# Reading a nanobody interface on a Sphingobium DUF4440 protein

An arginine sits on one of this target's strands, its long, positively charged side chain part of a surface that also holds a glutamate, a methionine and a tyrosine. The target is a DUF4440 domain-containing protein from Sphingobium, possibly just one domain of it, and the binder is a nanobody (VHH).

Target sequence: MMQDLETMLEQRGGERRAALIAQDRHALEDLLADDLIHVHASGAVQNKGEFLTYALEVMRFVDIAQHEAAVRPAGDNGAIVSGAVTTSLMRRATGEQLTSRTFATQVWRRESGGLWRQVAYHATRLP

Starting nanobody: QVQLVESGGGLVQSGDSLRLSCTASGRDVDWGEMGWYRQAPGKRRELVADISSDGSTKYADSVKGRFTISRDNTKDTVYLQMNSLKPEDTAVYYCNAFLDRKLRDYWGKGTQVTVSS

Predicted complex (target, then binder):
């Protein structure tokens, strides 16, 4: 049934949020697929390398709260995770603190060895 | 390549006004938050004013009522109108822009403002 998938992706999502806050490059490289497409609420589109630069060198993630995520399978090796996300950020260059409220849809893929990696993240701004 | 070029600084007397300009040069520049920061000798760089793409503004308490930030999206230019200048406004003024399309901060080289008593 879907509870094992839901638990797995909830854990991987939590690991991704923790890795962003901890600035853990190695963990992020393991959590993100090589063909990642990340779409920010601004409409900016980044590949994996660009997103890692953004997350580790441009911004400091201060806090990330995932609100009531829905997990749905997309075939045997795919899953969609949807829900609101509140993110607290700091621009490293200026020290400006920002809070972002978005609705995010994430696509995760089970890769060889059974490891789930994020292949897409797409955020829309919430009022 | 994006470059930010400041102009309009100079030496003025207390009570005078100056208008700073900062133009973003480059192709396909996405408008994001733009602002002015200043640094006096021996002090940290501090926010003076910023303006977001929707026109929302923020000001340092020390300049409220005296300084006005504005932007002209057709010219990729941000302005700082500085009225009732005081000697404590003496600093190098830097333009900053966060370009949403690049997800990066850019800084100008700065323009000197000196206010004599």
């Amino acid at each position: 049934m879907m509870q094992d998938l839901e638990t797995m992706l909830e854990q991987r999502g939590g690991e991704r949020r923790a890795a962003l806050i901890a600035q853990d490059r190695h963990a992020l490289e393991d959590l993100l697929a090589d063909d990642l497409i990340h779409v920010h609420a601004s409409g900016a589109v980044q590949n994996k390398g660009e997103f890692l630069t953004y997350a580790l060198e441009v911004m400091r993630f201060v806090d990330i709260a995932q609100h009531e995520a829905a997990v749905r399978p997309a075939g045997d090796n795919g899953a969609i995770v949807s829900g609101a996300v509140t993110t607290s950020l700091m621009r490293r260059a200026t020290g400006e603190q920002l809070t972002s409220r978005t609705f995010a849809t994430q696509v995760w893929r089970r890769e060889s060895g059974g490891l789930w990696r994020q292949v897409a993240y797409h955020a829309t701004r919430l009022p | 390549q994006v470059q930010l070029v400041e102009s309009g600084g100079g030496l003025v007397q207390s009570g005078d006004s100056l208008r700073l300009s900062c133009t973003a040069s480059g192709r396909d520049v996405d408008w994001g938050e733009m602002g002015w920061y200043r640094q006096a000798p021996g002090k940290r760089r501090e926010l003076v004013a910023d303006i977001s793409s929707d026109g929302s503004t923020k000001y340092a308490d020390s300049v409220k009522g005296r300084f006005t930030i504005s932007r002209d999206n057709t010219k990729d230019t941000v302005y700082l109108q500085m009225n009732s200048l005081k000697p404590e406004d003496t600093a190098v003024y830097y333009c900053n822009a966060f370009l949403d399309r690049k997800l990066r901060d850019y800084w100008g080289k700065g323009t000197q403002v000196t206010v004599s008593s």

All structures and binding outcomes here come from computation, not from experiment. Residues are numbered sequentially along each chain, with no antibody numbering scheme. Each variant is compared with its parent, the best design up to that point. The first parent is the starting nanobody, which the modelling cannot place on the target with confidence.

## The CDR3 and CDR2 loops

What does a proline do in the middle of CDR3? D100P replaces a binder aspartate that has no contacts we can trust, since the parent's placement is uncertain.

Result: The mutation is predicted to be deleterious, and the placement stays uncertain. Proline restricts the backbone and removes an amide hydrogen, either of which might disturb the loop.

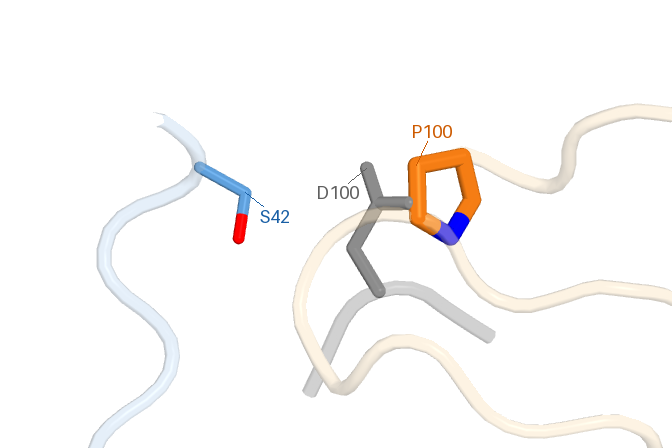
D100P near target S42, with the old side chain in gray, the new one in orange and target residues in blue. Dashes in these pictures mark polar contacts in a single prediction; the text counts only contacts that most of the models share.

Can a branched aliphatic side chain stand in for an aromatic one? F98I changes another CDR3 residue whose partners are unknown.

Result: This variant underperforms in silico and has no reliable binding mode. Isoleucine keeps the hydrophobic character, so the size or flat shape of the ring may matter.

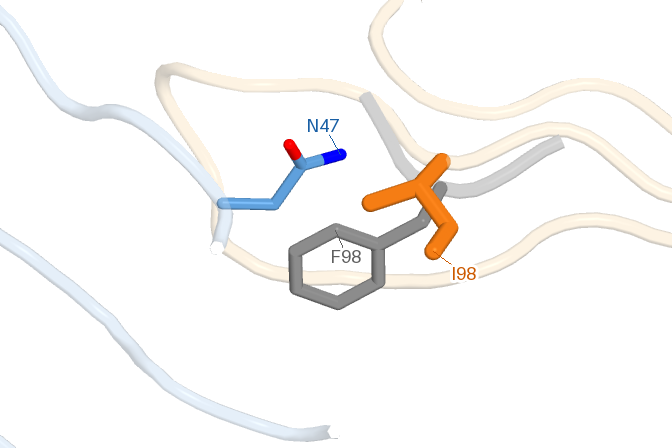
F98I near target N47, with the old binder laid onto the new pose.

Does the charge late in CDR3 matter? D105N turns a binder aspartate, with no established contacts, into its neutral amide.

Result: The swap is predicted to be deleterious. The complex remains ill-defined, but because the two side chains are so alike in shape, the lost charge is a reasonable suspect.

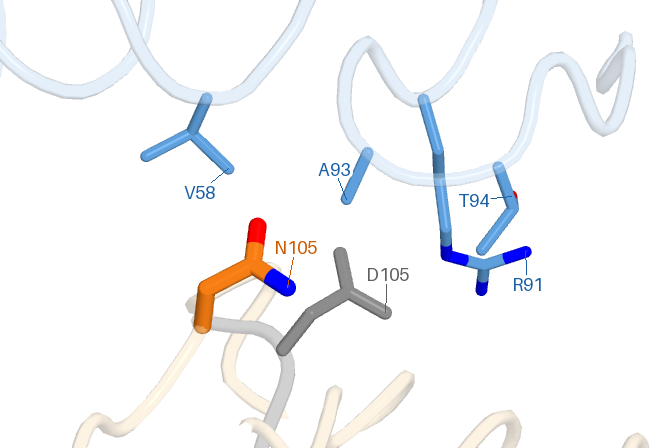
D105N with target V58, R91, A93 and T94.

What if that side chain goes altogether? D105G puts glycine in place of the same aspartate.

Result: Glycine also underperforms in silico, again without a dependable pose. Both replacements remove the carboxylate, which suggests that it is useful.

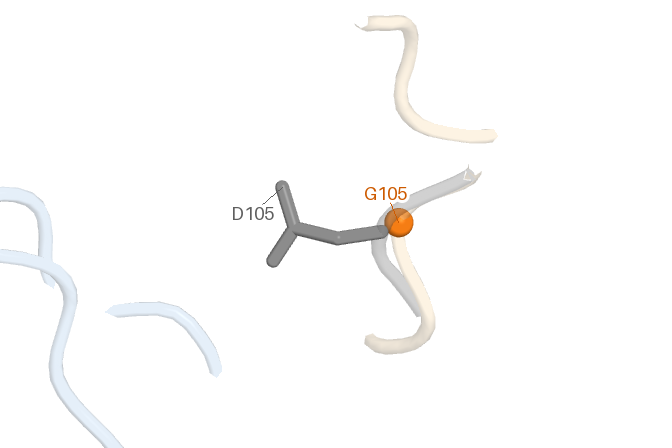
D105G, with the old binder laid onto the new pose and no target residue close enough to draw.

How about an acid in CDR2? D50S shortens and neutralizes a binder residue whose contacts are likewise unresolved.

Result: The change is predicted to be neutral. The nanobody still has no well-defined position, and the starting sequence remains the parent.

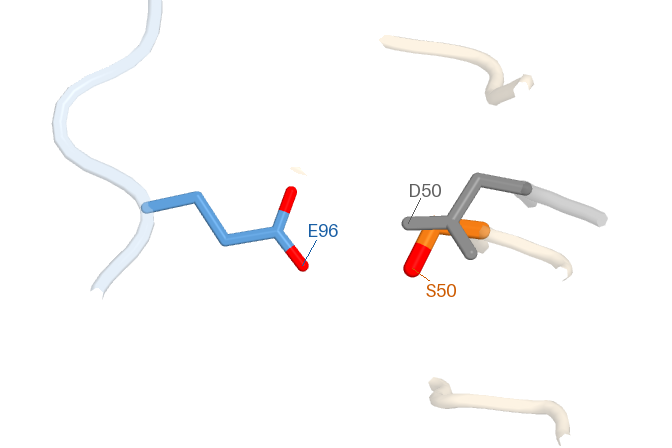
D50S near target E96.

## Binder positions 103 and 33

Does the shape of a hydrophobic side chain in CDR3 make a difference? L103M exchanges a branched leucine, with no assignable partners, for an unbranched methionine.

Result: L103M outperforms in silico and becomes the parent. The model now has an interpretable interface, where M103 rests against the target's strand residues H40 and A44 and helix residue Y54. Methionine's flexibility and polarizable sulfur probably let it fit among these rings and the small alanine better than leucine can.

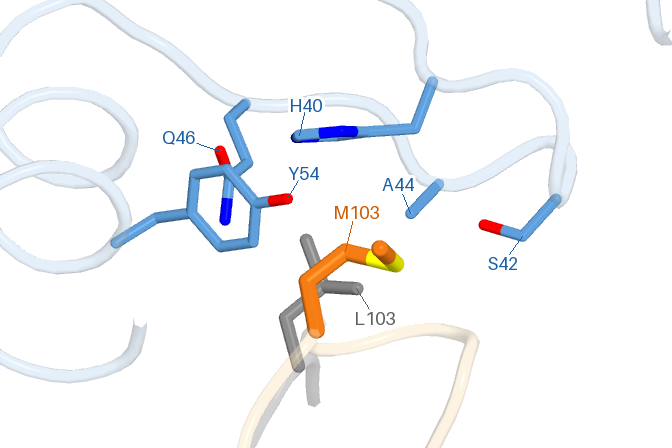
L103M with target H40, S42, A44, Q46 and Y54.

What happens when a charge in CDR1 is reversed? E33K replaces a binder glutamate that forms a salt bridge with target R91 but also lies close to the negatively charged target E96.

Result: The reversal is predicted to be beneficial and is carried forward. K33 lies against target E96 and forms a salt bridge with it. The likely gain is that an attraction mixed with a repulsion gives way to a simple attraction, even at the cost of the pairing with R91.

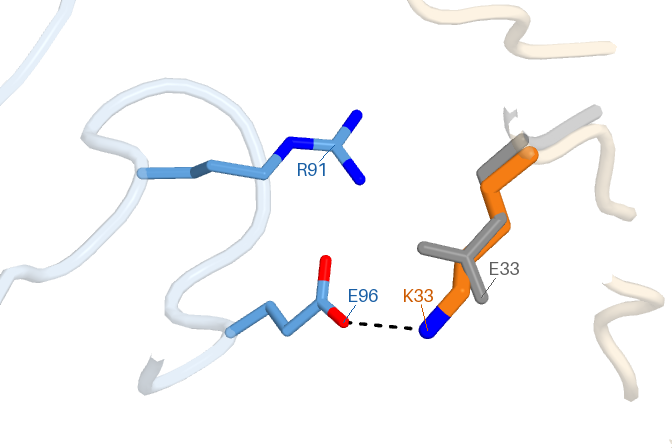
E33K with target R91 and E96.

## CDR3 beside target M59, R91 and Q46

Is there room for a hydroxyl on the CDR3 ring? F98Y alters the binder phenylalanine, which in the current parent leans on target M59 and R91.

Result: Tyrosine underperforms in silico. It touches the same residues, so the contacts alone do not explain the loss. One possibility is that the hydroxyl is partly buried without a good hydrogen-bonding partner.

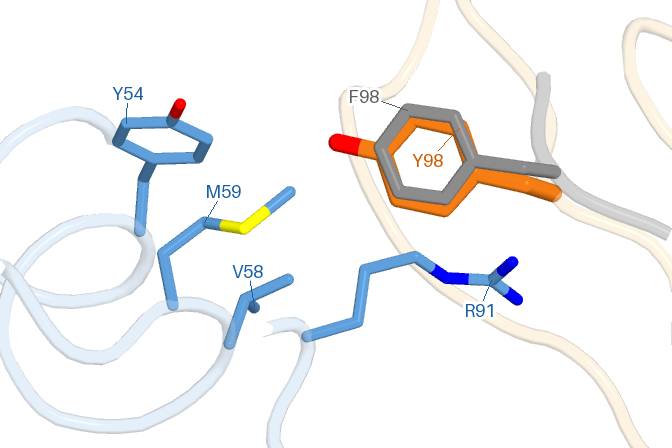
F98Y with target Y54, V58, M59 and R91.

What does an aromatic residue do at the edge of the interface? K102Y replaces a binder lysine that only grazes target Q46.

Result: The prediction is neutral, and the parent is unchanged. Y102 makes the same glancing contact, while binder R104 settles against target V58 with no net benefit. Position 102 seems too peripheral for the ring to contribute.

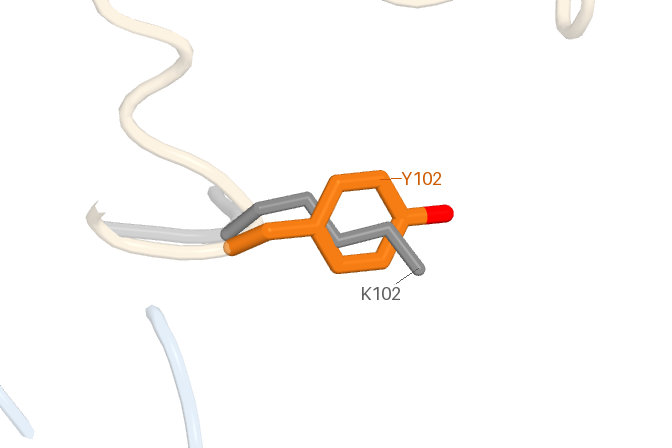
K102Y, with no target residue close enough to draw.

Could an acid work next to the target's arginine? F98D puts aspartate in place of the binder ring that contacts target M59 and R91.

Result: This mutation is predicted to be strongly deleterious, and the complex can no longer be modelled with confidence. A short, charged side chain probably cannot cover methionine or the flat face of arginine as a ring does. With isoleucine and tyrosine also falling short, the position appears to prefer a plain, nonpolar aromatic.

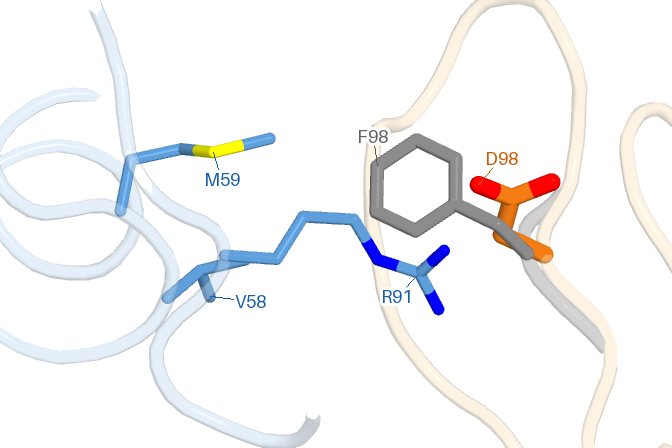
F98D with target V58, M59 and R91, the variant laid onto the parent's pose.

## Around target R91, A93 and T94

How does D105N behave in the current parent? Here binder D105 forms a salt bridge with target R91 and sits against A93 in the adjoining loop.

Result: The variant underperforms by a wide margin in silico and loses its well-defined pose. Asparagine can make hydrogen bonds but cannot balance the arginine's charge, so the salt bridge is probably an anchor. That agrees with both earlier mutations at this position.

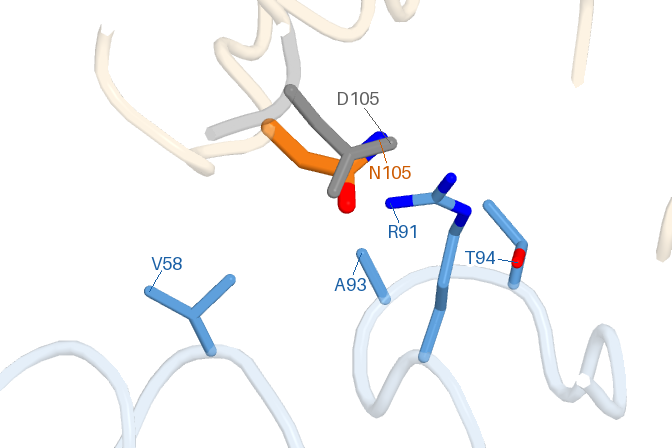
D105N in the current parent, with target V58, R91, A93 and T94.

Can histidine take over a polar contact at the base of CDR3? N96H replaces the binder asparagine that hydrogen-bonds to target R91.

Result: Histidine is predicted to be deleterious. The hydrogen bond disappears, H96 presses on target T94 instead, and binder D105 adds packing against R91. The rigid ring may fit awkwardly in this space.

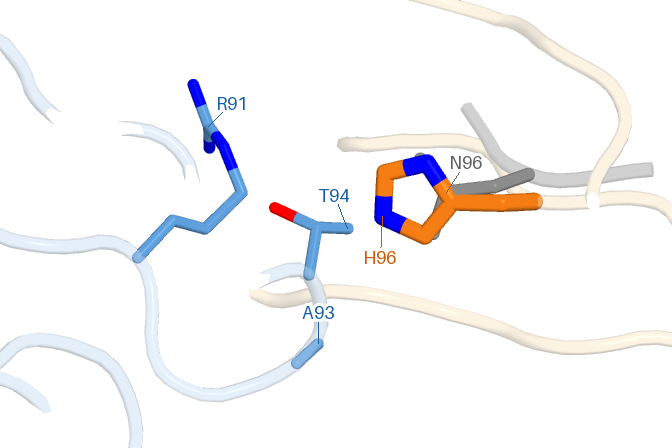
N96H with target R91, A93 and T94.

What about a nonpolar residue in the same place? N96L swaps that hydrogen-bonding asparagine for a leucine of similar size.

Result: Leucine comes out neutral in silico and is not kept. It only brushes target R91 and T94. Binder D105 again gains packing on R91, while binder W107 loses its contact with T94. The hydrogen bond therefore looks dispensable, and histidine's penalty more likely reflects its shape or chemistry than the missing bond alone.

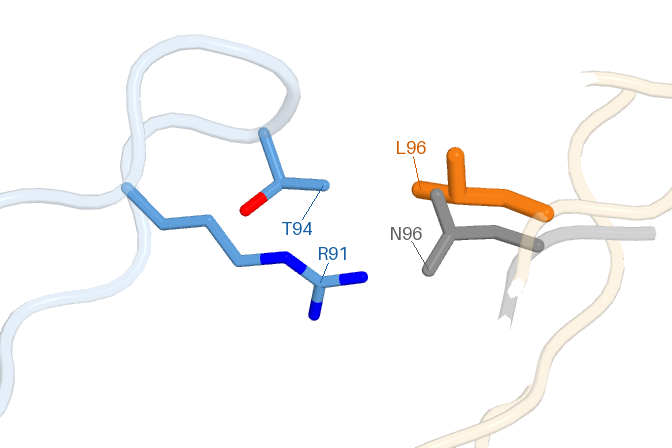
N96L with target R91 and T94.

## CDR3 from position 99 to 104

Does position 102 need a long side chain? K102A trims the binder lysine that skims target Q46 down to a methyl group.

Result: No real change is predicted, so lysine stays. Alanine has the same marginal contact with Q46. Since lysine, tyrosine and alanine fare alike, this side chain probably adds little to the interface.

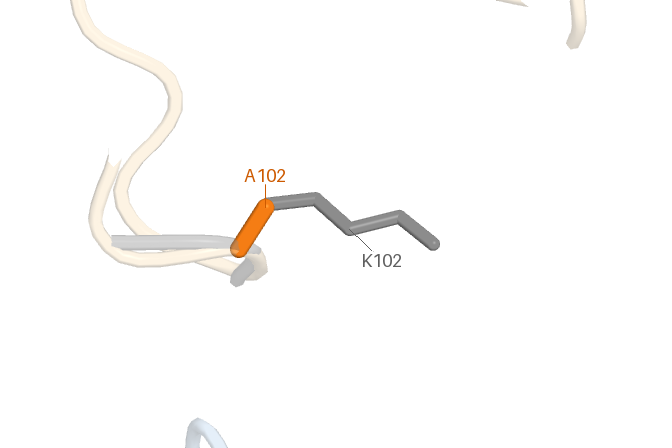
K102A, with no target residue near enough to show.

What does an extra methylene do beside a target loop? D100E lengthens the binder aspartate that rests on target S42 and shares a backbone hydrogen bond with it.

Result: The longer acid outperforms in silico and joins the parent. E100 keeps the backbone hydrogen bond but no longer packs on S42 in this model, so the contacts do not account for the gain. Glutamate may simply suit the loop's conformation better.

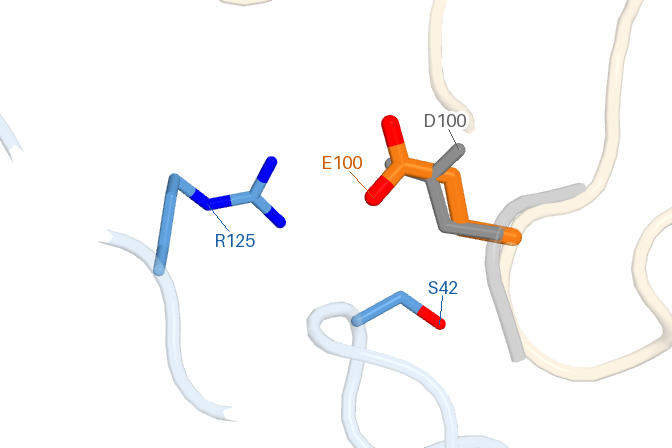
D100E with target S42 and R125.

Would a small hydrophobic residue suit a neighboring target valine? R104V replaces a binder arginine that is only lightly in touch with target V58.

Result: R104V is predicted to be deleterious. Valine's contact with V58 is just as faint, which leaves the cause unclear. The arginine's reach may be useful, or a β-branched residue may strain the loop.

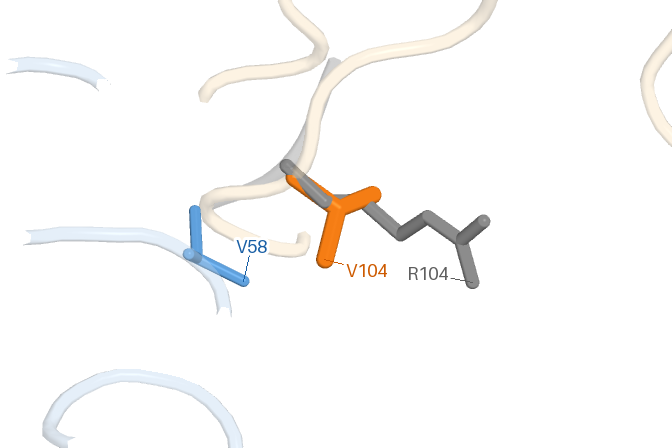
R104V beside target V58.

Does the other CDR3 arginine matter? R101N puts a short, neutral side chain where the binder makes only passing contact with target A44.

Result: The variant is level with its parent in silico and is set aside. N101 also just reaches A44, suggesting that neither length nor positive charge is important here.

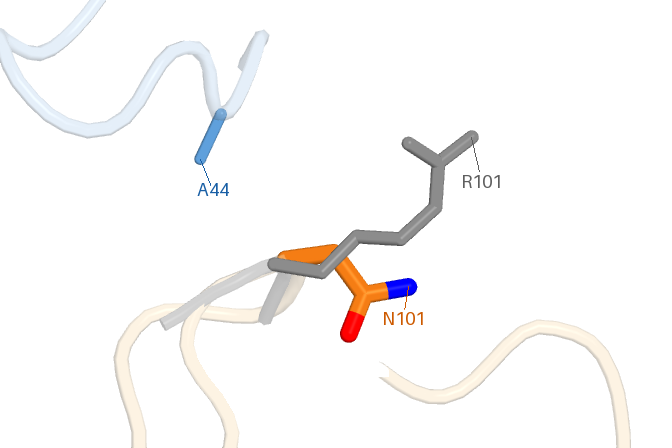
R101N beside target A44.

Can a residue with no consistent target contact affect the outcome? L99D replaces such a leucine in the binder's CDR3 with aspartate.

Result: L99D is predicted to be beneficial and is kept. D99 has no lasting contact with the target either, and the only new feature is that binder D50 comes near target E96, an unfavorable pairing of like charges. The contacts offer no explanation, though an indirect effect on the shape of CDR3 is possible.

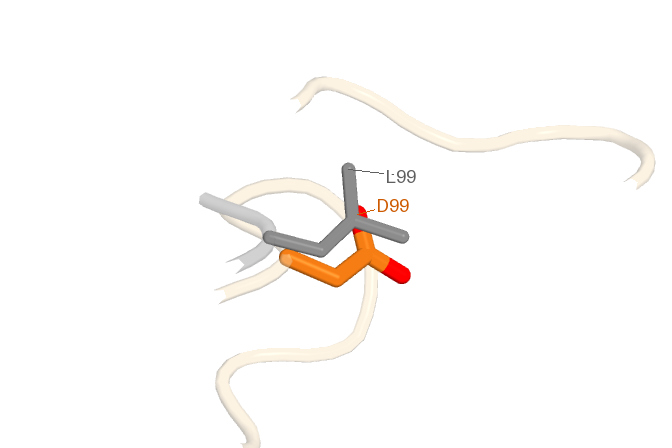
L99D, with no target residue close enough to draw.

## The whole interface

The best design is E33K+L99D+D100E+L103M. It outperforms the starting nanobody by a large margin in silico, and its interface is predicted with confidence.

Final nanobody: QVQLVESGGGLVQSGDSLRLSCTASGRDVDWGKMGWYRQAPGKRRELVADISSDGSTKYADSVKGRFTISRDNTKDTVYLQMNSLKPEDTAVYYCNAFDERKMRDYWGKGTQVTVSS

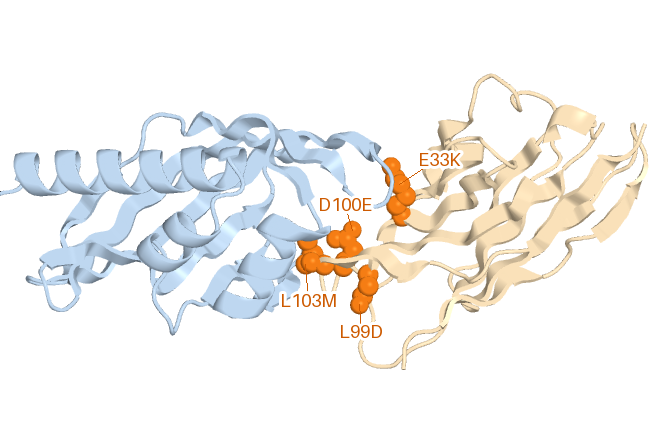
The final complex, with the target in pale blue, the binder in pale orange and side chains that differ from the start as orange spheres.

The predictions favor a binder built around target R91. An aspartate at binder position 105 balances its charge, and a phenylalanine at 98 covers both R91 and M59. Binder N96 adds a hydrogen bond to R91, although leucine does about as well there. Target E96 is best met by a positive side chain, the lysine at binder position 33.

A second patch, formed in the final model by target H40, A44, Q46 and Y54, favors a flexible, hydrophobic methionine at binder position 103. Nearby, binder E100 rests on target S42 and binder R104 on target V58. The framework contributes too, with Y37 against target T94 and W107 against A93 and T94, though neither was mutated. Aspartate is preferred to leucine at binder position 99 for reasons the contacts do not reveal, while 101 and 102 tolerate the replacements tried.

Above all, the predictions argue against removing the charge at binder position 105 or putting an acid at 98. They also disfavor isoleucine or tyrosine at 98, histidine at 96, valine at 104, a glutamate at 33 facing target E96 and, on the less certain evidence of the starting design, proline at 100.